The target is a nucleotidyl transferase domain-containing protein.

Target sequence: MKAMILAAGRGQRMMPLTSDLPKPLLQVAGRPLITYHLERLKVAGIDEVVINLAWQGNKIESFFGNGEQLGMQIQYSHEPLGGLETAGGIKQALPKLCSKEEQFIVINGDIFTDYDVHALTKLQLHAGEAHIVLVENPAHNPQGDFGLTHQPLNEHKYTFSGIGLYDKAFFDDLETGKVPLGPLLREGINESKVSSELYLGLWYDIGTPQRLEEINREMESEHVG

Starting minibinder: MKYSKEELLELGLGMVKVIGENLDEEDFEILDKIDELLEEMGVTEIEEQPAVAYLFQDILEKAMNKKISLEEAIELVKKKVQ

A model of the two together, with the target as the first chain:
Amino acid sequence: MKAMILAAGRGQRMMPLTSDLPKPLLQVAGRPLITYHLERLKVAGIDEVVINLAWQGNKIESFFGNGEQLGMQIQYSHEPLGGLETAGGIKQALPKLCSKEEQFIVINGDIFTDYDVHALTKLQLHAGEAHIVLVENPAHNPQGDFGLTHQPLNEHKYTFSGIGLYDKAFFDDLETGKVPLGPLLREGINESKVSSELYLGLWYDIGTPQRLEEINREMESEHVG
Amino acid sequence: MKYSKEELLELGLGMVKVIGENLDEEDFEILDKIDELLEEMGVTEIEEQPAVAYLFQDILEKAMNKKISLEEAIELVKKKVQ
Repeated sequence: MKAMILAAGRGQRMMPLTSDLPKPLLQVAGRPLITYHLERLKVAGIDEVVINLAWQGNKIESFFGNGEQLGMQIQYSHEPLGGLETAGGIKQALPKLCSKEEQFIVINGDIFTDYDVHALTKLQLHAGEAHIVLVENPAHNPQGDFGLTHQPLNEHKYTFSGIGLYDKAFFDDLETGKVPLGPLLREGINESKVSSELYLGLWYDIGTPQRLEEINREMESEHVG
Repeated sequence: MKYSKEELLELGLGMVKVIGENLDEEDFEILDKIDELLEEMGVTEIEEQPAVAYLFQDILEKAMNKKISLEEAIELVKKKVQ
């Protein structure tokens, strides 16, 4: 099974930290954010990864190369500087993601989490299905994104973690170009093609310098050193 | 190699002009306009567009972050291509 890490974001809300360094290379506890995703994938037995790139993507590609030093195989899906949005980027990367198998994991590079992606490798999707990981709503997204698909009478919405498992055919009807993922997931939920789970463990979306600083302080307090 | 010095100069100057004319816009709007410019100038392959921009990445970053003026960015592009 292959995985994709979403790394084509511009990181404007992280300014000035991202003026000359792309967001995936910003550090959490002294290590680039994207490195945590690569290591969790490797521990889960996933060593073939596709990373999409746009603005400042040359810096990410220079940092990781082909992944050999990590014992991994990294391919890059190059997008225009403005990017293709999440679903557009996934669609562009499908030839690299689905060369061997029809299912793949997608991880938003902007998150920090201890979610065990190995659990996703055990799921079997039908053609055109997806499975998404939801989390409790952070303070900056109090309304949430989606309800739990196995609790249709529960009107409470949870936040999409940026982690999911997709069958290739979930993206069959997309045109090339800029395509956001949110509307596609909402349509898939309405058609009963999307399953979900709730993760209650550690999850941050690293969306501002303040949130990055907060997690770094928290990691220092726990480590005492 | 693929582009003459004159072609690279035109591409680099075009990109910094887009930035200078749109400094009040969001970064994603500026980047989209750069992508449109590159396509209009004949840089049409998807992987080639970022590769051309990466040749001038440091200049584009300084211009987008308002660390240099448009006039300064123009001079840096000229210097880089020589």

All structures and binding effects described here are computed predictions, not measurements.

What does D27K+Y54I, in binder helices 2 and 3, do to the starting design?

Prediction: Binding is weaker, so the start remains the working design. Tyr54 hydrogen-bonds to the backbone of target Ala54 and Gly57 and lies against Gly57 and Asn58; isoleucine keeps only the Asn58 contact. Lys27 loses Asp27's contact with target Gln12 and just grazes Trp55. The missing hydrogen bonds may explain the drop, but either mutation could contribute.

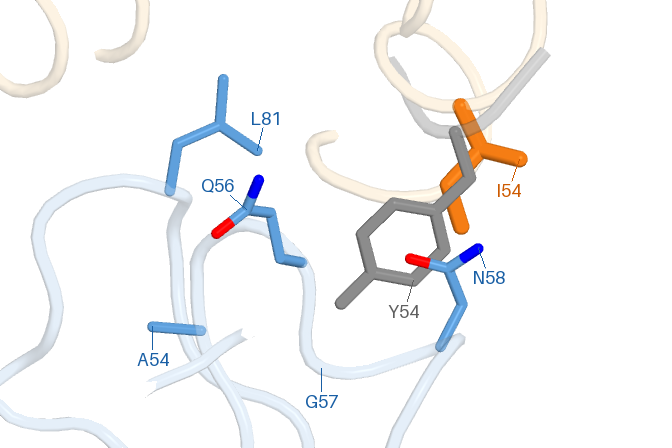
Y54I, with the old side chain gray, the new one orange, and target residues including Ala54, Gly57 and Asn58 blue. The close-ups each come from a single predicted structure, whose polar contacts are dashed; the description keeps to bonds found in a majority of the models.

How does D27N+N65D, which moves a negative charge from helix 2 to helix 3, fare?

Prediction: Binding is about the same, and the variant is not kept. Position 27 lets go of target Gln12, and position 65 loses its hydrogen bond to the target's Ser19 backbone. New hydrogen bonds from binder Tyr54 and Gln57 may compensate.

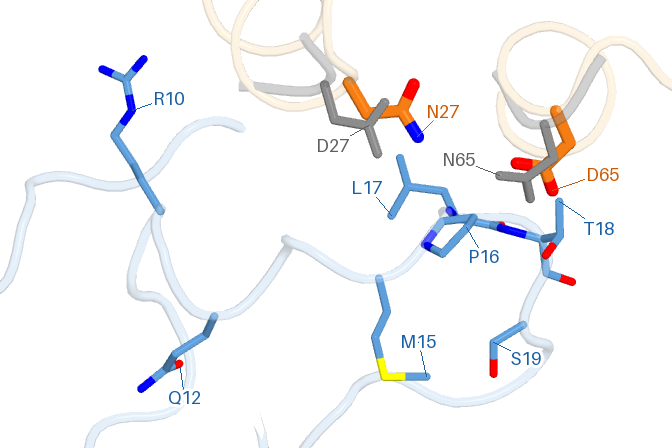
D27N+N65D near target Arg10, Gln12, Leu17 and Ser19.

What follows from E47I+A53S in helix 3?

Prediction: The calculation strongly disfavors it. In the working design, Glu47 rests on target His78 and Ala53 on target Leu81. A polar serine may suit that leucine poorly, but the variant cannot be placed reliably, and neither mutation is tested alone.

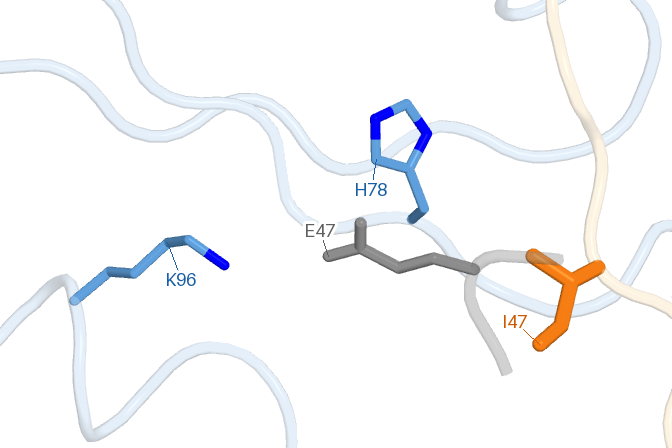
E47I overlaid on the working design's pose, beside target His78 and Lys96.

What is the effect of L60H in helix 3?

Prediction: Binding is far weaker, with no dependable binding mode. Binder Leu60 sits against target Trp55, and the more polar histidine is probably a poor partner for that broad aromatic ring.

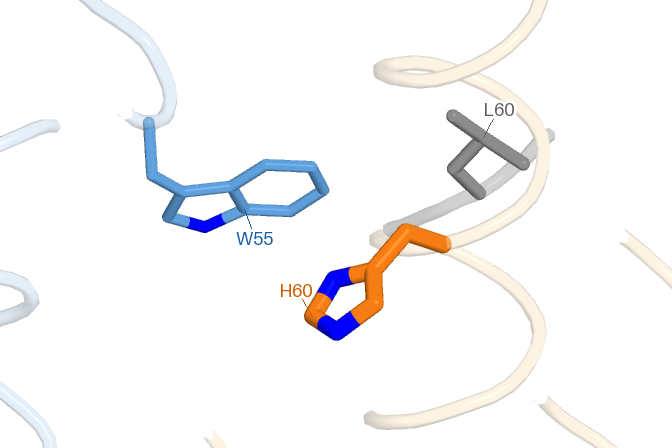
L60H superimposed on the working design's pose, with target Trp55.

How does E26F+Y54S, changing a loop and helix 3, compare?

Prediction: It is heavily disfavored, and its placement is uncertain. Binder Glu26 has no stable target contact to lose, whereas serine lacks the reach of Tyr54 toward the target backbone. That makes Y54S the likelier cause, though it is not isolated.

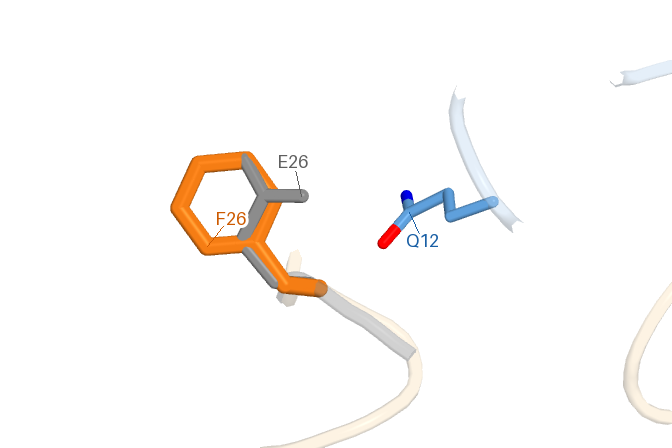
E26F laid onto the working design's pose, near target Gln12.

What happens with E61K+K67L, in helix 3 and the following loop?

Prediction: Binding is much weaker. Binder Glu61 forms a salt bridge with target Lys59 and a hydrogen bond with Gln56. Lys61 instead bonds to target Asp20 and the Ser19 backbone, but brings a positive charge close to Lys59. Leu67 loses a faint touch on target Ser19, and binder Met64 leaves target Trp55. The charge reversal is the more plausible cause.

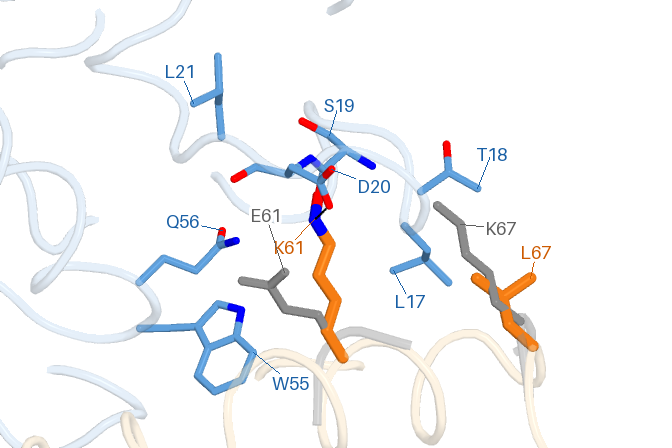
E61K+K67L with target Ser19, Asp20, Trp55 and Gln56.

Where does Y54R+Q57E, both in helix 3, leave the design?

Prediction: The variant is strongly disfavored and yields no trustworthy complex. Binder Tyr54 and Gln57 together cover the target from Ala54 to Asn58. Two charged side chains may be costly to bury against this uncharged stretch.

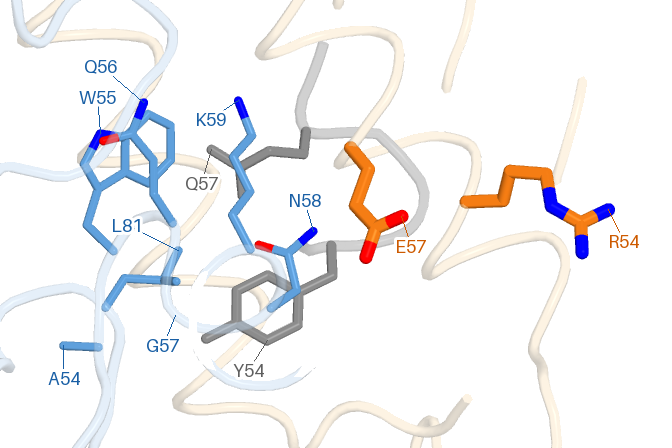
Y54R+Q57E on the working design's pose, with target Ala54 through Lys59 and Leu81.

What does L31A in helix 2 do?

Prediction: Binding weakens. Like the leucine, Ala31 touches target Trp55 and Leu81, but binder Gln57 and Leu60 both lose contact with Trp55. The larger side chain appears to support the hydrophobic cluster around that ring.

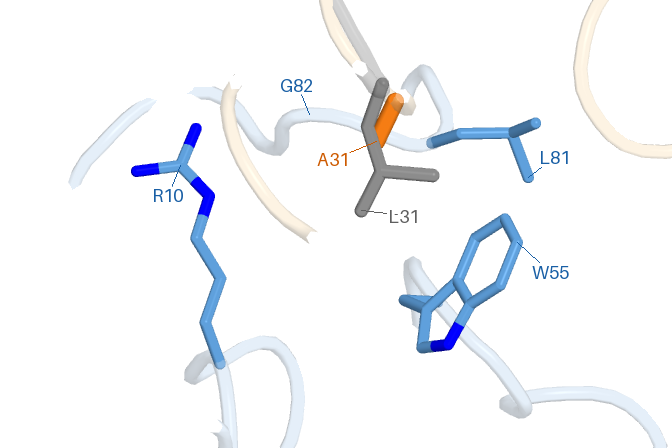
L31A among target Arg10, Trp55, Leu81 and Gly82.

How does helix 2 take the two lysines of F28K+D32K?

Prediction: Binding is essentially unchanged, and neither mutation is retained. Lys32 turns a salt bridge with target Lys178 into a pairing of like charges. Meanwhile, position 28 trades contact with target Arg10 for a salt bridge to Glu85, and binder Asp27 pairs with Arg10. The gains and losses may cancel.

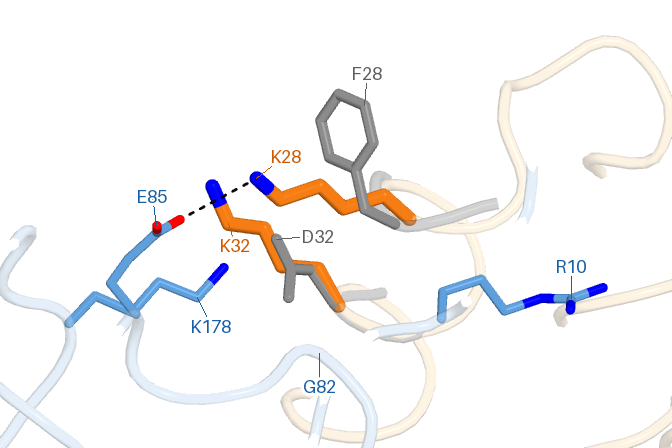
F28K+D32K with target Arg10, Glu85 and Lys178.

What comes of E26I+K67Y, at two loop positions?

Prediction: The calculation has no clear preference, so the working design stays. Ile26 only brushes target Gln12, and Tyr67 skims target Ser19 as the lysine does. Both positions seem peripheral, and a new salt bridge from binder Glu47 to target Lys96 brings no evident net gain.

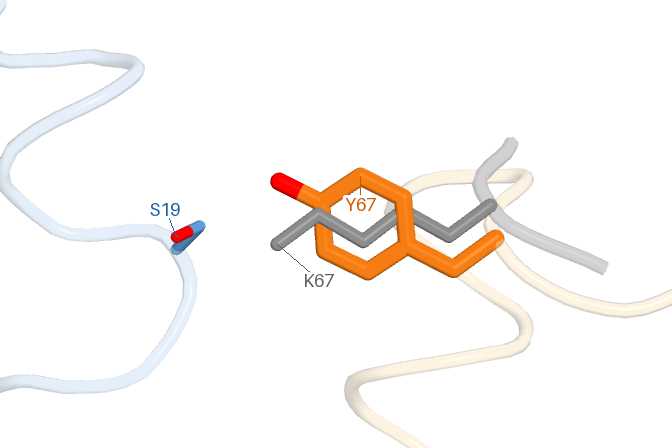
K67Y beside target Ser19.

How does L60G in helix 3 fare?

Prediction: Binding is far weaker, and no reliable arrangement emerges. Glycine removes the side chain that meets target Trp55 and may also loosen the helix. Together with L60H, this suggests a need for hydrophobic bulk here.

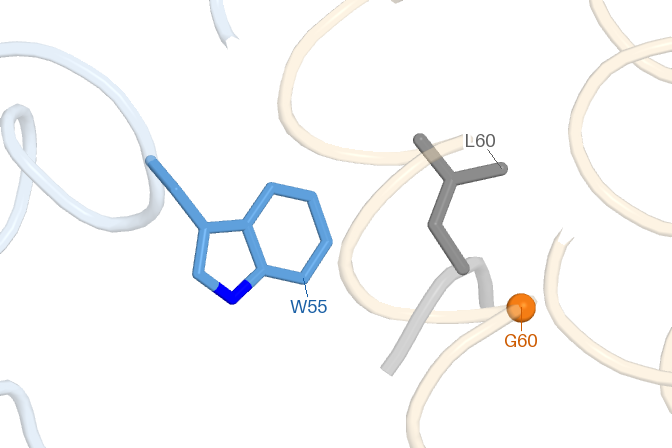
L60G mapped onto the working design's pose, with target Trp55.

What is the effect of F28D+Q57M, in helices 2 and 3?

Prediction: Binding is stronger, and this variant becomes the working design. Where Phe28 leans on target Arg10, Asp28 forms a salt bridge with it. Met57 keeps the glutamine's contacts with target Trp55 and Gln56 and adds Asn58. Charge pairing and a flexible nonpolar side chain could both help, although their shares are unknown. The gain comes despite lost contacts between binder Ile34 and target Leu81, and binder Glu61 and target Trp55.

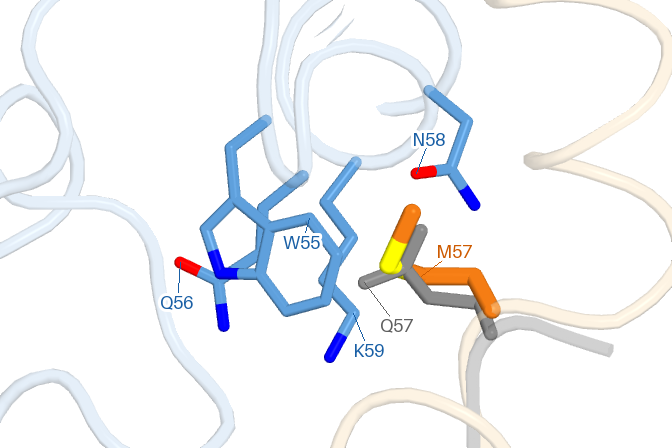
Q57M with target Trp55, Gln56, Asn58 and Lys59.

What does P50A in helix 3 do to this working design?

Prediction: The calculation favors it, and it is carried forward. Pro50 touches target His78 and Glu79, while Ala50 touches only His78. However, binder Ile46 now reaches both, and Ile34 regains target Leu81, though Tyr54 loses its hydrogen bond to target Gly57. Replacing the rigid proline may let the helix settle more comfortably against the target.

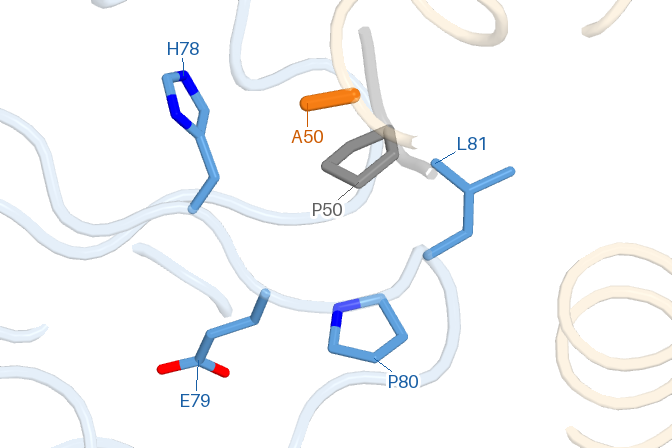
P50A beside target His78, Glu79, Pro80 and Leu81.

How do two aromatic residues in helix 3, I46H+M57Y, compare?

Prediction: Binding is weaker, so both are dropped. His46 keeps target Pro80 but exchanges His78 and Glu79 for Leu84 and a hydrogen bond to Gln92. Tyr57 extends to target Lys59, while binder Asp58 loses its salt bridge to that lysine and Glu61 its hydrogen bond to target Gln56. The tyrosine may crowd these polar pairs, though His46 could also contribute.

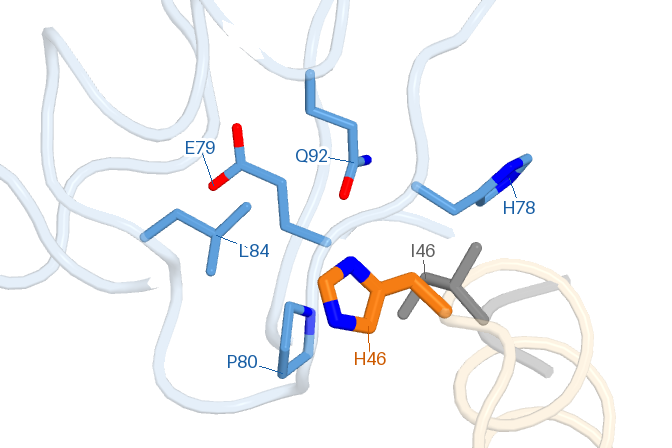
I46H with target His78, Glu79, Pro80, Leu84 and Gln92.

What happens with Y54H in helix 3?

Prediction: It is disfavored and set aside. His54 still meets target Asn58 and His78, but loses the Gly57 contact and the hydrogen bond to the target's Ala54 backbone. The contacts of binder Ile46 and Glu47 also shift. Histidine is probably too short to stand in for tyrosine.

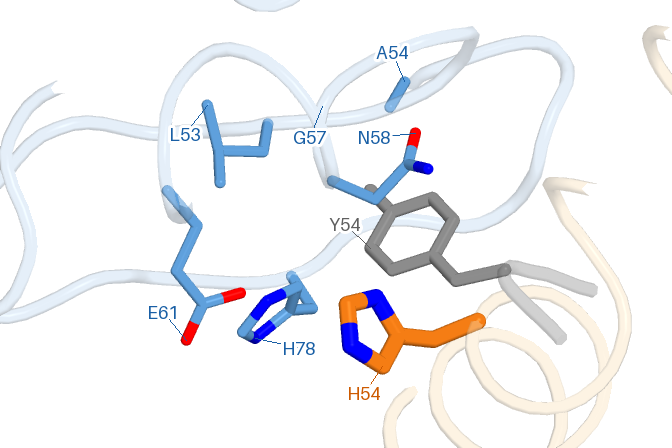
Y54H near target Ala54, Gly57, Asn58 and His78.

What follows from L31Y+Y54S, in helices 2 and 3?

Prediction: Binding is much weaker, and the working design stands. Tyr31 meets the same target residues as Leu31, namely Arg10, Trp55 and Leu81. Ser54 retains only target Asn58 and makes no backbone hydrogen bond. This again points to position 54, although a cost from the bulkier Tyr31 cannot be excluded.

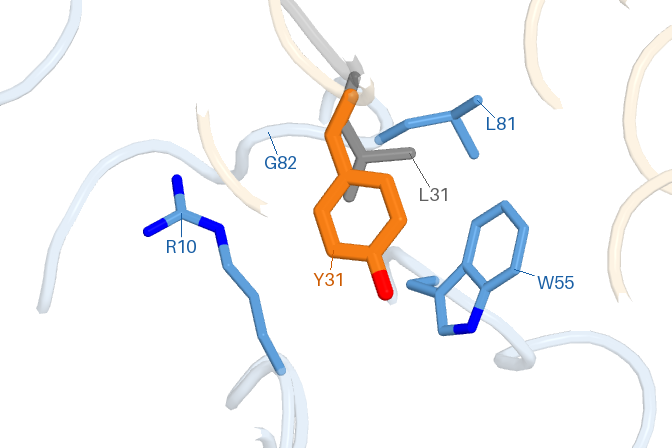
L31Y among target Arg10, Trp55, Leu81 and Gly82.

The best design overall carries F28D+P50A+Q57M, and its predicted binding is far stronger than the start's, with a confidently modelled interface.

Final sequence: MKYSKEELLELGLGMVKVIGENLDEEDDEILDKIDELLEEMGVTEIEEQAAVAYLFMDILEKAMNKKISLEEAIELVKKKVQ

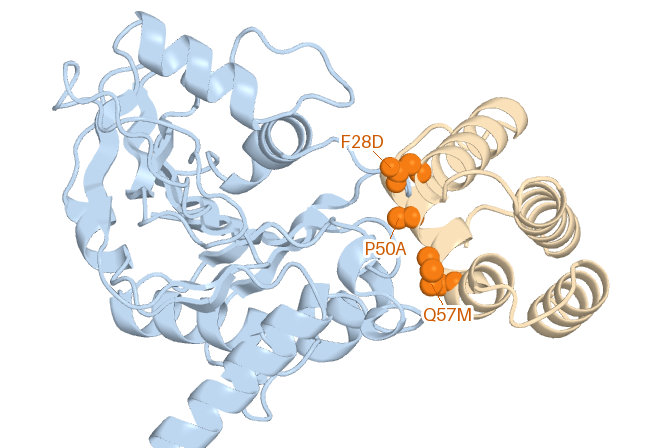
The final complex, with the target pale blue, the binder pale orange and the side chains of F28D+P50A+Q57M as orange spheres.

Against this target, the predictions favor a hydrophobic center over Trp55 and Leu81. Binder Leu31 spans both, Met57, Leu60 and Met64 cover the tryptophan, and Ile34 and Ala53 meet the leucine. Position 54 is best left as tyrosine, whose ring and hydroxyl can combine packing with a hydrogen bond to the target backbone; every variant replacing it is disfavored. Near target His78, alanine is preferred to proline at position 50, with Ile46 alongside.

Around that center, the favored design is acidic. Binder Asp28 pairs with target Arg10, Asp32 with Lys178, and Asp58 and Glu61 with Lys59, while binder Asp35, never varied, hydrogen-bonds to the backbone of target Leu81 and Gly82. Positions 28 and 32 tolerate a joint change to lysine, and loop positions 26 and 67 seem to offer little.

The predictions argue against shrinking Leu31, making position 60 polar or tiny, and replacing Tyr54. Less certainly, since the evidence comes from paired mutations, they also discourage lysine at 61, glutamate or tyrosine at 57, and E47I+A53S.